Researcher: The target is an AlpA family transcriptional regulator from Rhodanobacteraceae.

Target sequence: MQSAPARQPLQWLRLPDLITRRRRSRSATYRDIEDGLFPPPVRLGANSSVWPEFEVDAIDRARLAGASDDDIRALVAQQVQNRKAAA

Starting nanobody, numbered sequentially along the chain: QVQLQESGGGLVQAGGSLRLSCAASGSTSNIFMLGWYRQAPGKLRELVAAIFNSGSTKYADSVKGRFTISRDNAKNTVYLQMNSLKAEDTAVYYCNADALTFYSYEQYWGQGTQVTVSS

Here is the predicted structure of the unmutated complex.
Amino acid sequence: MQSAPARQPLQWLRLPDLITRRRRSRSATYRDIEDGLFPPPVRLGANSSVWPEFEVDAIDRARLAGASDDDIRALVAQQVQNRKAAA
Amino acid sequence: QVQLQESGGGLVQAGGSLRLSCAASGSTSNIFMLGWYRQAPGKLRELVAAIFNSGSTKYADSVKGRFTISRDNAKNTVYLQMNSLKAEDTAVYYCNADALTFYSYEQYWGQGTQVTVSS
Repeated sequence: MQSAPARQPLQWLRLPDLITRRRRSRSATYRDIEDGLFPPPVRLGANSSVWPEFEVDAIDRARLAGASDDDIRALVAQQVQNRKAAA
Repeated sequence: QVQLQESGGGLVQAGGSLRLSCAASGSTSNIFMLGWYRQAPGKLRELVAAIFNSGSTKYADSVKGRFTISRDNAKNTVYLQMNSLKAEDTAVYYCNADALTFYSYEQYWGQGTQVTVSS
């Protein structure tokens, strides 16, 4: 009997990680969220926000392939809907 | 799981045409992007063309005006029409699907199909 494949734990990114990785400021990041171009944070508390790394990876991959802003908005909407189903 | 199967490769003279097909099966509703990549001997794999759920398309500069990516949602199939082929287009062509699950982002790849352009 074969063992199950190893599960990858969720990796969380904090805002400083995003700023470094994406080269966008705090204000630009929150503007992107408002514009539907980046997913909203998962709130851990009043002053603690994180993002699932795989969601950021998917957006980066789409941008690398030349996705338009409308393509990114569609991907972000899918990400938000997936979070609701997982909750 | 998504499974991808390419077909349509082969030997063609420069200036000729080929159409590649990639049939997708399995959990295809989670796919947000489909594409074609190619890898020539001694080179890194490169994006040739991508198509998004919206229907928008993107092409590598080296193939613009000669190649067209398209999809048939009823058949879960993506195509690459390759016209005005050049020796430089010789490569293994791979179909790619990117999908978003609840907990992960997944990439799926076909086995590849050889395209050889002779002078």

Modeller: All structures and outcomes here are model predictions, untested by experiment.

Researcher: The first design combines Ala50Asn, Phe52Met, Asn96Asp and Leu100Tyr. In CDR2, Ala50 grazes the target's Ala65, and Phe52 rests on Ala65, Ala67 and Asp71. In CDR3, Asn96 hydrogen-bonds to the target's Arg61, and Leu100 meets Phe54, Gln78 and Gln79. What happens?

Modeller: Predicted affinity is far lower, so the starting nanobody remains the template, the best design so far. No reliable binding arrangement emerges, and no single change can be blamed.

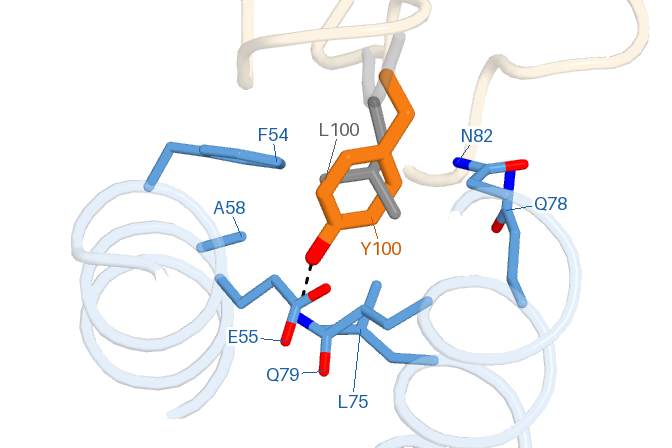
Leu100Tyr near the target's Phe54, Gln78 and Gln79, with the old side chain gray, the new one orange and target residues blue. The close-ups each come from a single predicted structure, whose polar contacts are dashed; a bond that most other predictions lack is treated as absent in the text.

Researcher: What about Glu106Asn in CDR3? Glu106 has no consistent contact with the target.

Modeller: The score is essentially unchanged, and the template stays. Asn106 finds no steady partner either, which probably explains why removing the charge matters little.

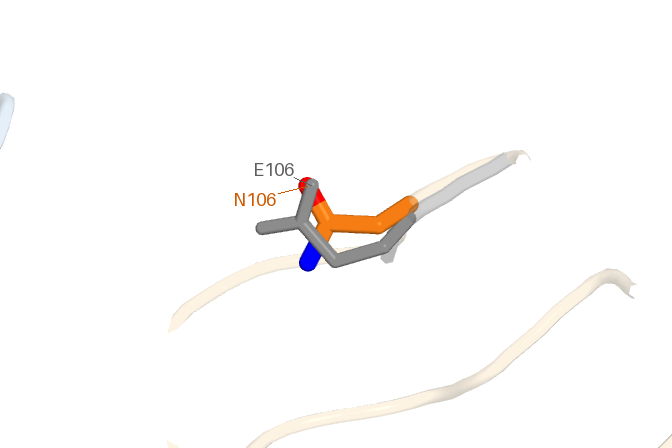
Glu106Asn, with no target residue near enough to draw.

Researcher: Next come Ser54Pro and Tyr105Arg. Ser54 in CDR2 hydrogen-bonds to the target's Asp71, while Tyr105 in CDR3 lies across its Phe54, Asp57, Ala58 and Arg61.

Modeller: The design performs about equally in silico and is not kept. Pro54 trades the hydrogen bond for contact with Asp71 and Ala74. Arg105 leaves Phe54 and forms a salt bridge with Asp57, but brings positive charge close to Arg61. That arginine also loses its hydrogen bond to the binder's Asn96 and its packing with Asp98. Gains and losses may cancel.

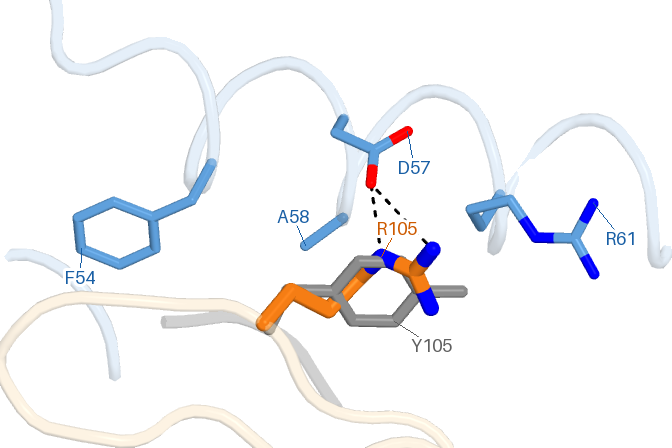
Tyr105Arg beside the target's Phe54, Asp57, Ala58 and Arg61.

Researcher: And Asp98Phe with Tyr105Ala? Asp98 in CDR3 forms a salt bridge with the target's Arg61, which Tyr105 also covers along with Phe54, Asp57 and Ala58.

Modeller: The pair is strongly disfavored by the calculation. Phe98 touches Ala58 and Arg61 but cannot pair with a charge, and Ala105 only brushes Phe54 and Ala58. The binder's Met33 also loses contact with Arg61 and Ala62. Losing both the salt bridge and the ring's broad coverage is the likely cost.

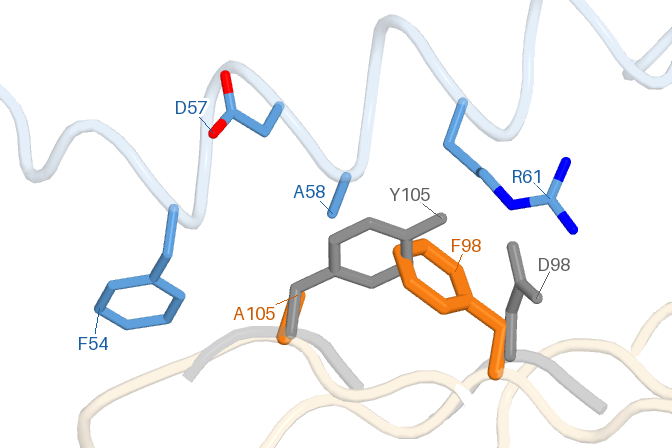
Asp98Phe and Tyr105Ala near the target's Phe54, Asp57, Ala58 and Arg61.

Researcher: How does Lys58Asn fare? Lys58 in CDR2 leans against the target's loop residue Gly66.

Modeller: It is predicted to strengthen binding, and this design becomes the template. Asn58 keeps the Gly66 contact, reaches Ala65 and hydrogen-bonds to its backbone. The binder's Leu100 also gains a backbone hydrogen bond to Asn82. A short amide seems to suit the exposed backbone at this helix end better than a long, flexible lysine.

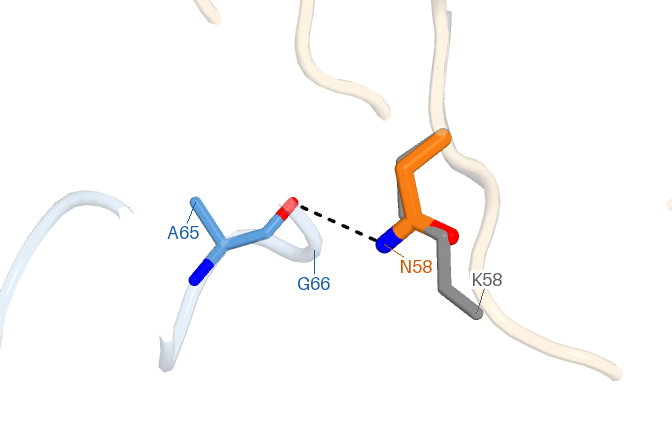
Lys58Asn beside the target's Ala65 and Gly66.

Researcher: Now Leu100Val and Phe102Arg, both in CDR3. Leu100 meets the target's Phe54, Gln78 and Gln79, with that backbone bond to Asn82. Phe102 rests on Asn82, Ala85 and Ala86.

Modeller: The design is superior by the score, so both changes enter the template. Val100 preserves the leucine's contacts. Arg102 touches Asn82 and Ala86 and hydrogen-bonds to the backbone of Arg83. The binder's Asn30 gains a backbone bond to Gln78, while Tyr103 leaves Ala86. Arginine may suit the carbonyls exposed where a helix ends, though neither change is isolated.

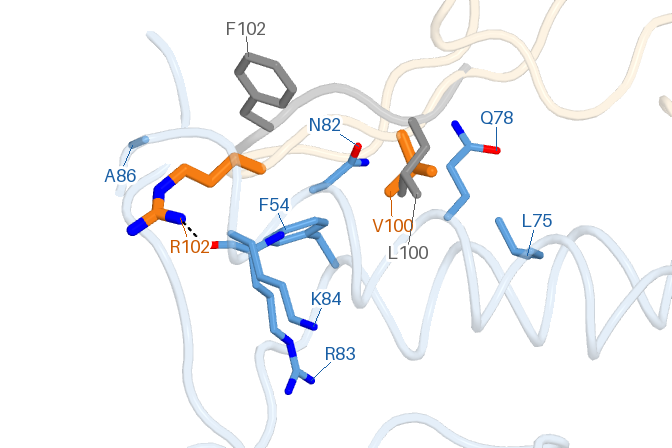
Leu100Val and Phe102Arg near the target's Phe54, Gln78, Asn82, Arg83 and Ala86.

Researcher: What does Phe32Tyr do? Phe32 in CDR1 sits against the target's Ala58 and Leu75.

Modeller: It underperforms in silico and is dropped. Tyr32 keeps both contacts and adds a hydrogen bond to the Ala58 backbone, while the binder's Arg102 loses Ala86. The local contacts do not explain the decline. Perhaps burying a hydroxyl in this nonpolar spot costs more than the bond returns.

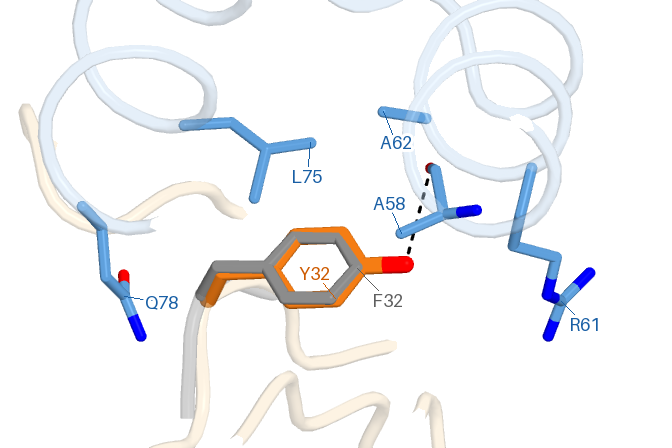
Phe32Tyr among the target's Ala58, Arg61, Ala62 and Leu75.

Researcher: And Met33Asp, next door? Met33 lies along the target's Arg61, Ala62 and Ala65.

Modeller: Predicted affinity is much lower, and the template stands. The variant has no dependable placement on the target. Although Arg61 is positive, the methionine also covers alanines, and a short, charged side chain probably cannot shed its water cheaply against them.

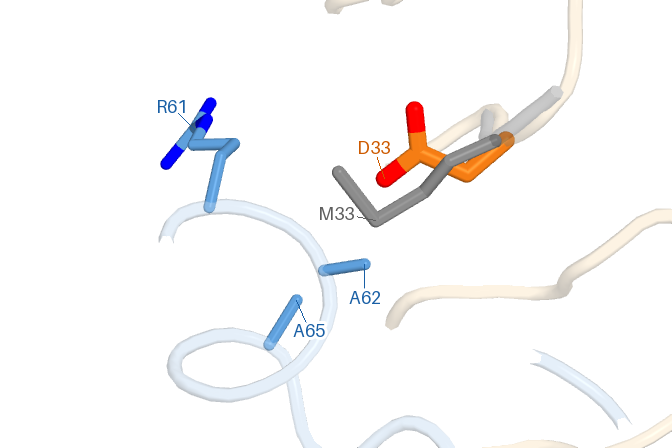
Met33Asp laid onto the template's pose, beside the target's Arg61, Ala62 and Ala65.

Researcher: Consider Phe52Val with Asp98Gly. Phe52 now spans the target's Ala65, Gly66, Ala67 and Asp71, and Asp98 holds the salt bridge to Arg61.

Modeller: They are predicted to weaken binding greatly, and neither is retained. The complex is too uncertain for contacts to be read. Valine offers less surface than the ring and glycine has no charge, so either loss, or both, could be responsible.

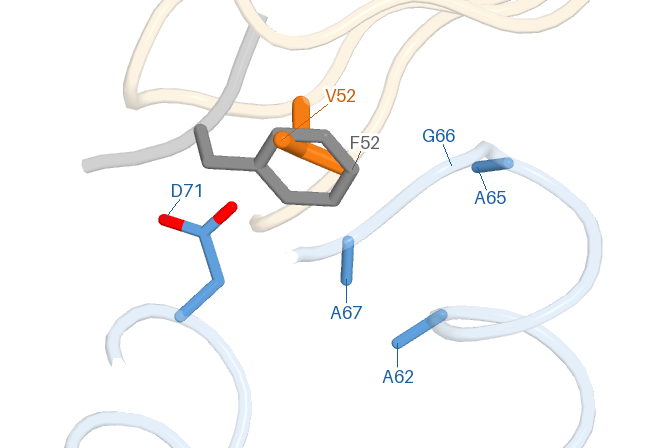
Phe52Val near the target's Ala65, Gly66, Ala67 and Asp71.

Researcher: Then Asn30Gly, Ser54Thr, Ser104Gly and Glu106Asn together. Asn30 in CDR1 bonds through its backbone to the target's Gln78, and Ser54 hydrogen-bonds to Asp71. In this template, CDR3 reaches the target's Arg7, through a hydrogen bond from Ser104 and a salt bridge from Glu106.

Modeller: The combination is favored by the calculation and becomes the template. Gly30 keeps the backbone bond. Thr54 keeps its hydrogen bond and also presses against Asp71, plausibly helped by its extra methyl. Gly104 just skims the target's Phe54 and Asn106 has no steady partner, so both Arg7 links disappear. The binder also loses Asn58's packing with Ala65 and a hydrogen bond from Tyr105 to Arg61. The Arg7 links appear dispensable, but the gain cannot be assigned to one change.

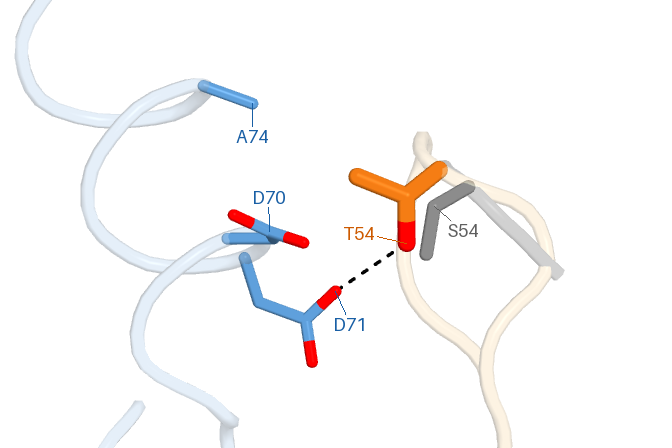
Ser54Thr beside the target's Asp70, Asp71 and Ala74.

Researcher: What about Tyr103Phe? Tyr103 in CDR3 only grazes the target's Arg7 and Ala87.

Modeller: Predicted affinity is about the same, so the template holds. Phe103 brushes Arg7, and the binder's Asn58 regains its packing with Ala65. The hydroxyl seems to contribute little at this edge.

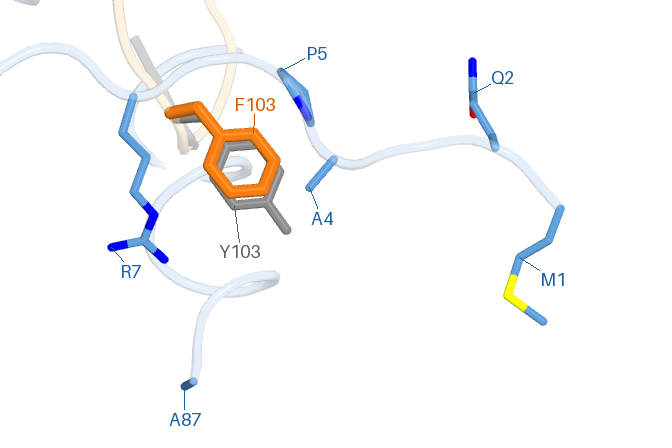
Tyr103Phe near the target's Pro5, Arg7 and Ala87.

Researcher: How about Phe32Ile, replacing the ring that meets the target's Ala58 and Leu75?

Modeller: It is inferior by the score and is set aside. Ile32 reaches only Leu75. The binder's Gly30 and Val100 lose their backbone bonds to Gln78, and Val100 leaves Phe54, although Gln107 gains a hydrogen bond to Arg61. Together with the tyrosine result, this suggests the site prefers a full ring without a polar tip.

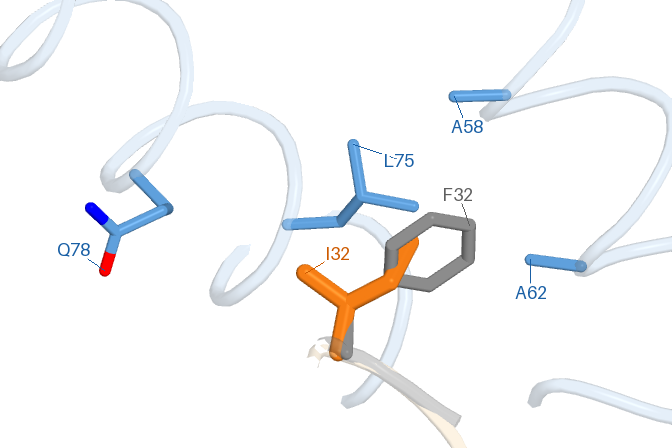
Phe32Ile among the target's Ala58, Ala62, Leu75 and Gln78.

Researcher: And Gln107Pro? Gln107 in CDR3 makes only glancing contact with the target's Arg61.

Modeller: The calculation is indifferent, and the change is not adopted. Pro107 has no lasting contact, while the binder's Val100 picks up Ala58. The glutamine probably contributes little to the interface.

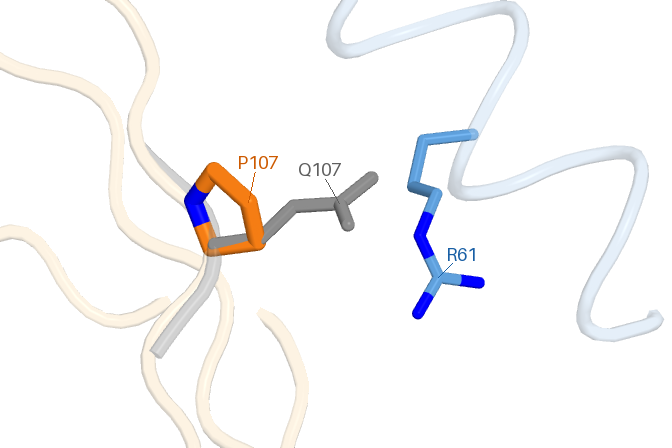
Gln107Pro near the target's Arg61.

Researcher: Take Phe52Ile with Tyr105Val. Phe52 covers the target's Ala62, Ala65, Gly66, Ala67 and Asp71, and Tyr105 covers Phe54, Asp57, Ala58 and Arg61.

Modeller: The design underperforms badly in silico, leaving the template in place. Ile52 retains only Ala67 and Asp71, and Val105 only Phe54 and Ala58. The binder's CDR3 gains contacts with Asn82 and Arg7, but Val100 loses Phe54 and its bond to Gln78, and Thr54 stops pressing on Asp71. Compact, branched side chains apparently cannot span what the rings cover.

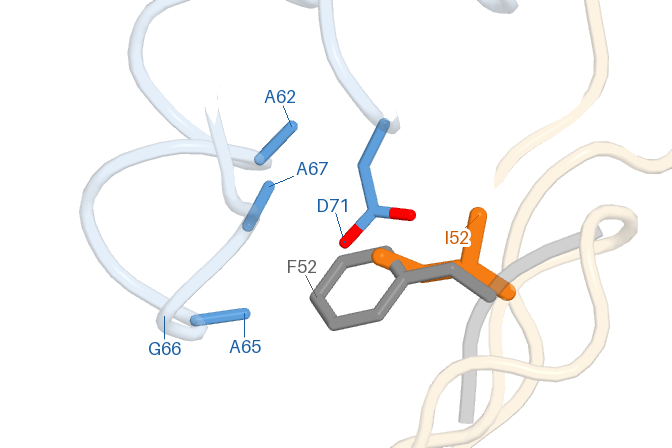
Phe52Ile near the target's Ala62, Ala65, Gly66, Ala67 and Asp71.

Researcher: What of Phe52Leu with Thr101Arg? Phe52 covers that same patch, and Thr101 in CDR3 lightly brushes the target's Phe54 and Asn82.

Modeller: Predicted affinity is lower, and the pair is discarded. Leu52 touches only Asp71, Arg101 is as marginal as the threonine, and the binder's Val100 adds Ala58. Lost coverage at position 52 is the likelier cause, consistent with every design lacking that ring, though it is never changed alone.

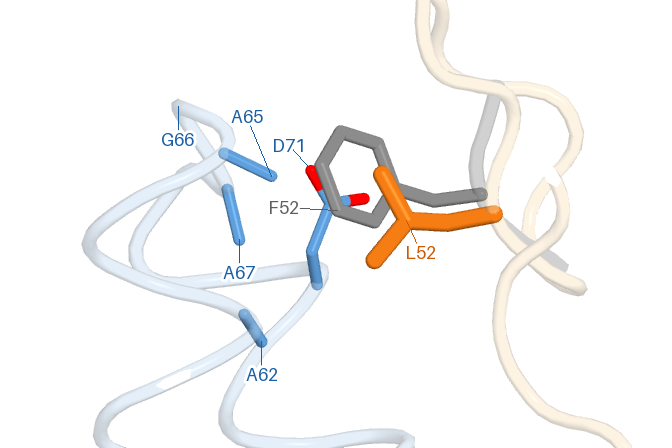
Phe52Leu near the target's Ala62, Ala65, Gly66, Ala67 and Asp71.

Researcher: And Tyr103His, where the tyrosine skims the target's Arg7 and Ala87?

Modeller: It is level with the template by the score and is not carried forward. His103 only grazes Arg7. As with phenylalanine, such slight contact probably makes the type of ring unimportant.

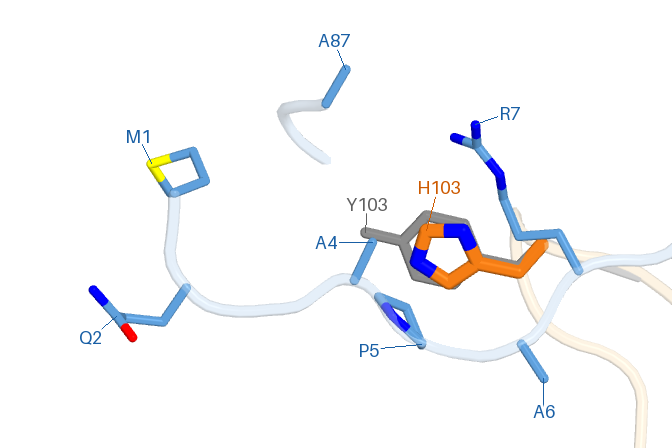
Tyr103His near the target's Pro5, Arg7 and Ala87.

Researcher: Which design is best overall?

Modeller: The one carrying Asn30Gly, Ser54Thr, Lys58Asn, Leu100Val, Phe102Arg, Ser104Gly and Glu106Asn. It far outperforms the starting nanobody in silico, and its interface is predicted with confidence.

Final sequence: QVQLQESGGGLVQAGGSLRLSCAASGSTSGIFMLGWYRQAPGKLRELVAAIFNTGSTNYADSVKGRFTISRDNAKNTVYLQMNSLKAEDTAVYYCNADAVTRYGYNQYWGQGTQVTVSS

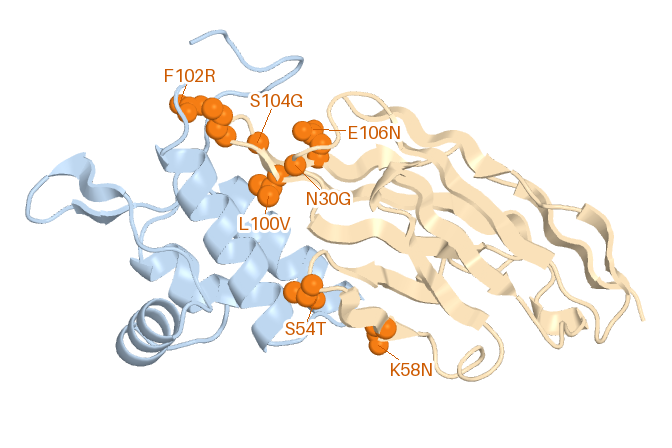
The whole final complex, with the target pale blue, the binder pale orange and side chains that differ from the start as orange spheres.

Researcher: So what does this target want from a binder?

Modeller: The predictions favor broad, nonpolar cover for its alanine-rich surface. That means the binder's Phe32 on Ala58 and Leu75, Met33 along Arg61, Ala62 and Ala65, and Phe52 over the turn around Gly66, with framework Leu47 against Ala65. Binder position 105 seems to need a large side chain across Asp57, Ala58 and Arg61: tyrosine serves, and arginine appears tolerated.

The target's Arg61 is the polar centre, met by the binder's Asp98 through a salt bridge and by Tyr37 and Asn96 through hydrogen bonds. The target's Asp71 takes small hydroxyl side chains, Thr54 and Ser56. Exposed target backbone is matched by Asn58 at Ala65 and by Arg102, which bonds to Ala85 in the final model. The binder's Gly30 and Val100 hold Gln78 through their own backbones, with Val100 also bonding to Asn82 and covering Phe54.

Binder positions 103, 106 and 107 tolerate the changes tried. The calculations argue against aspartate at 33 and tyrosine or isoleucine at 32. On the less direct evidence of combined changes, they also disfavor removing the charge at 98 or shrinking the rings at 52 and 105.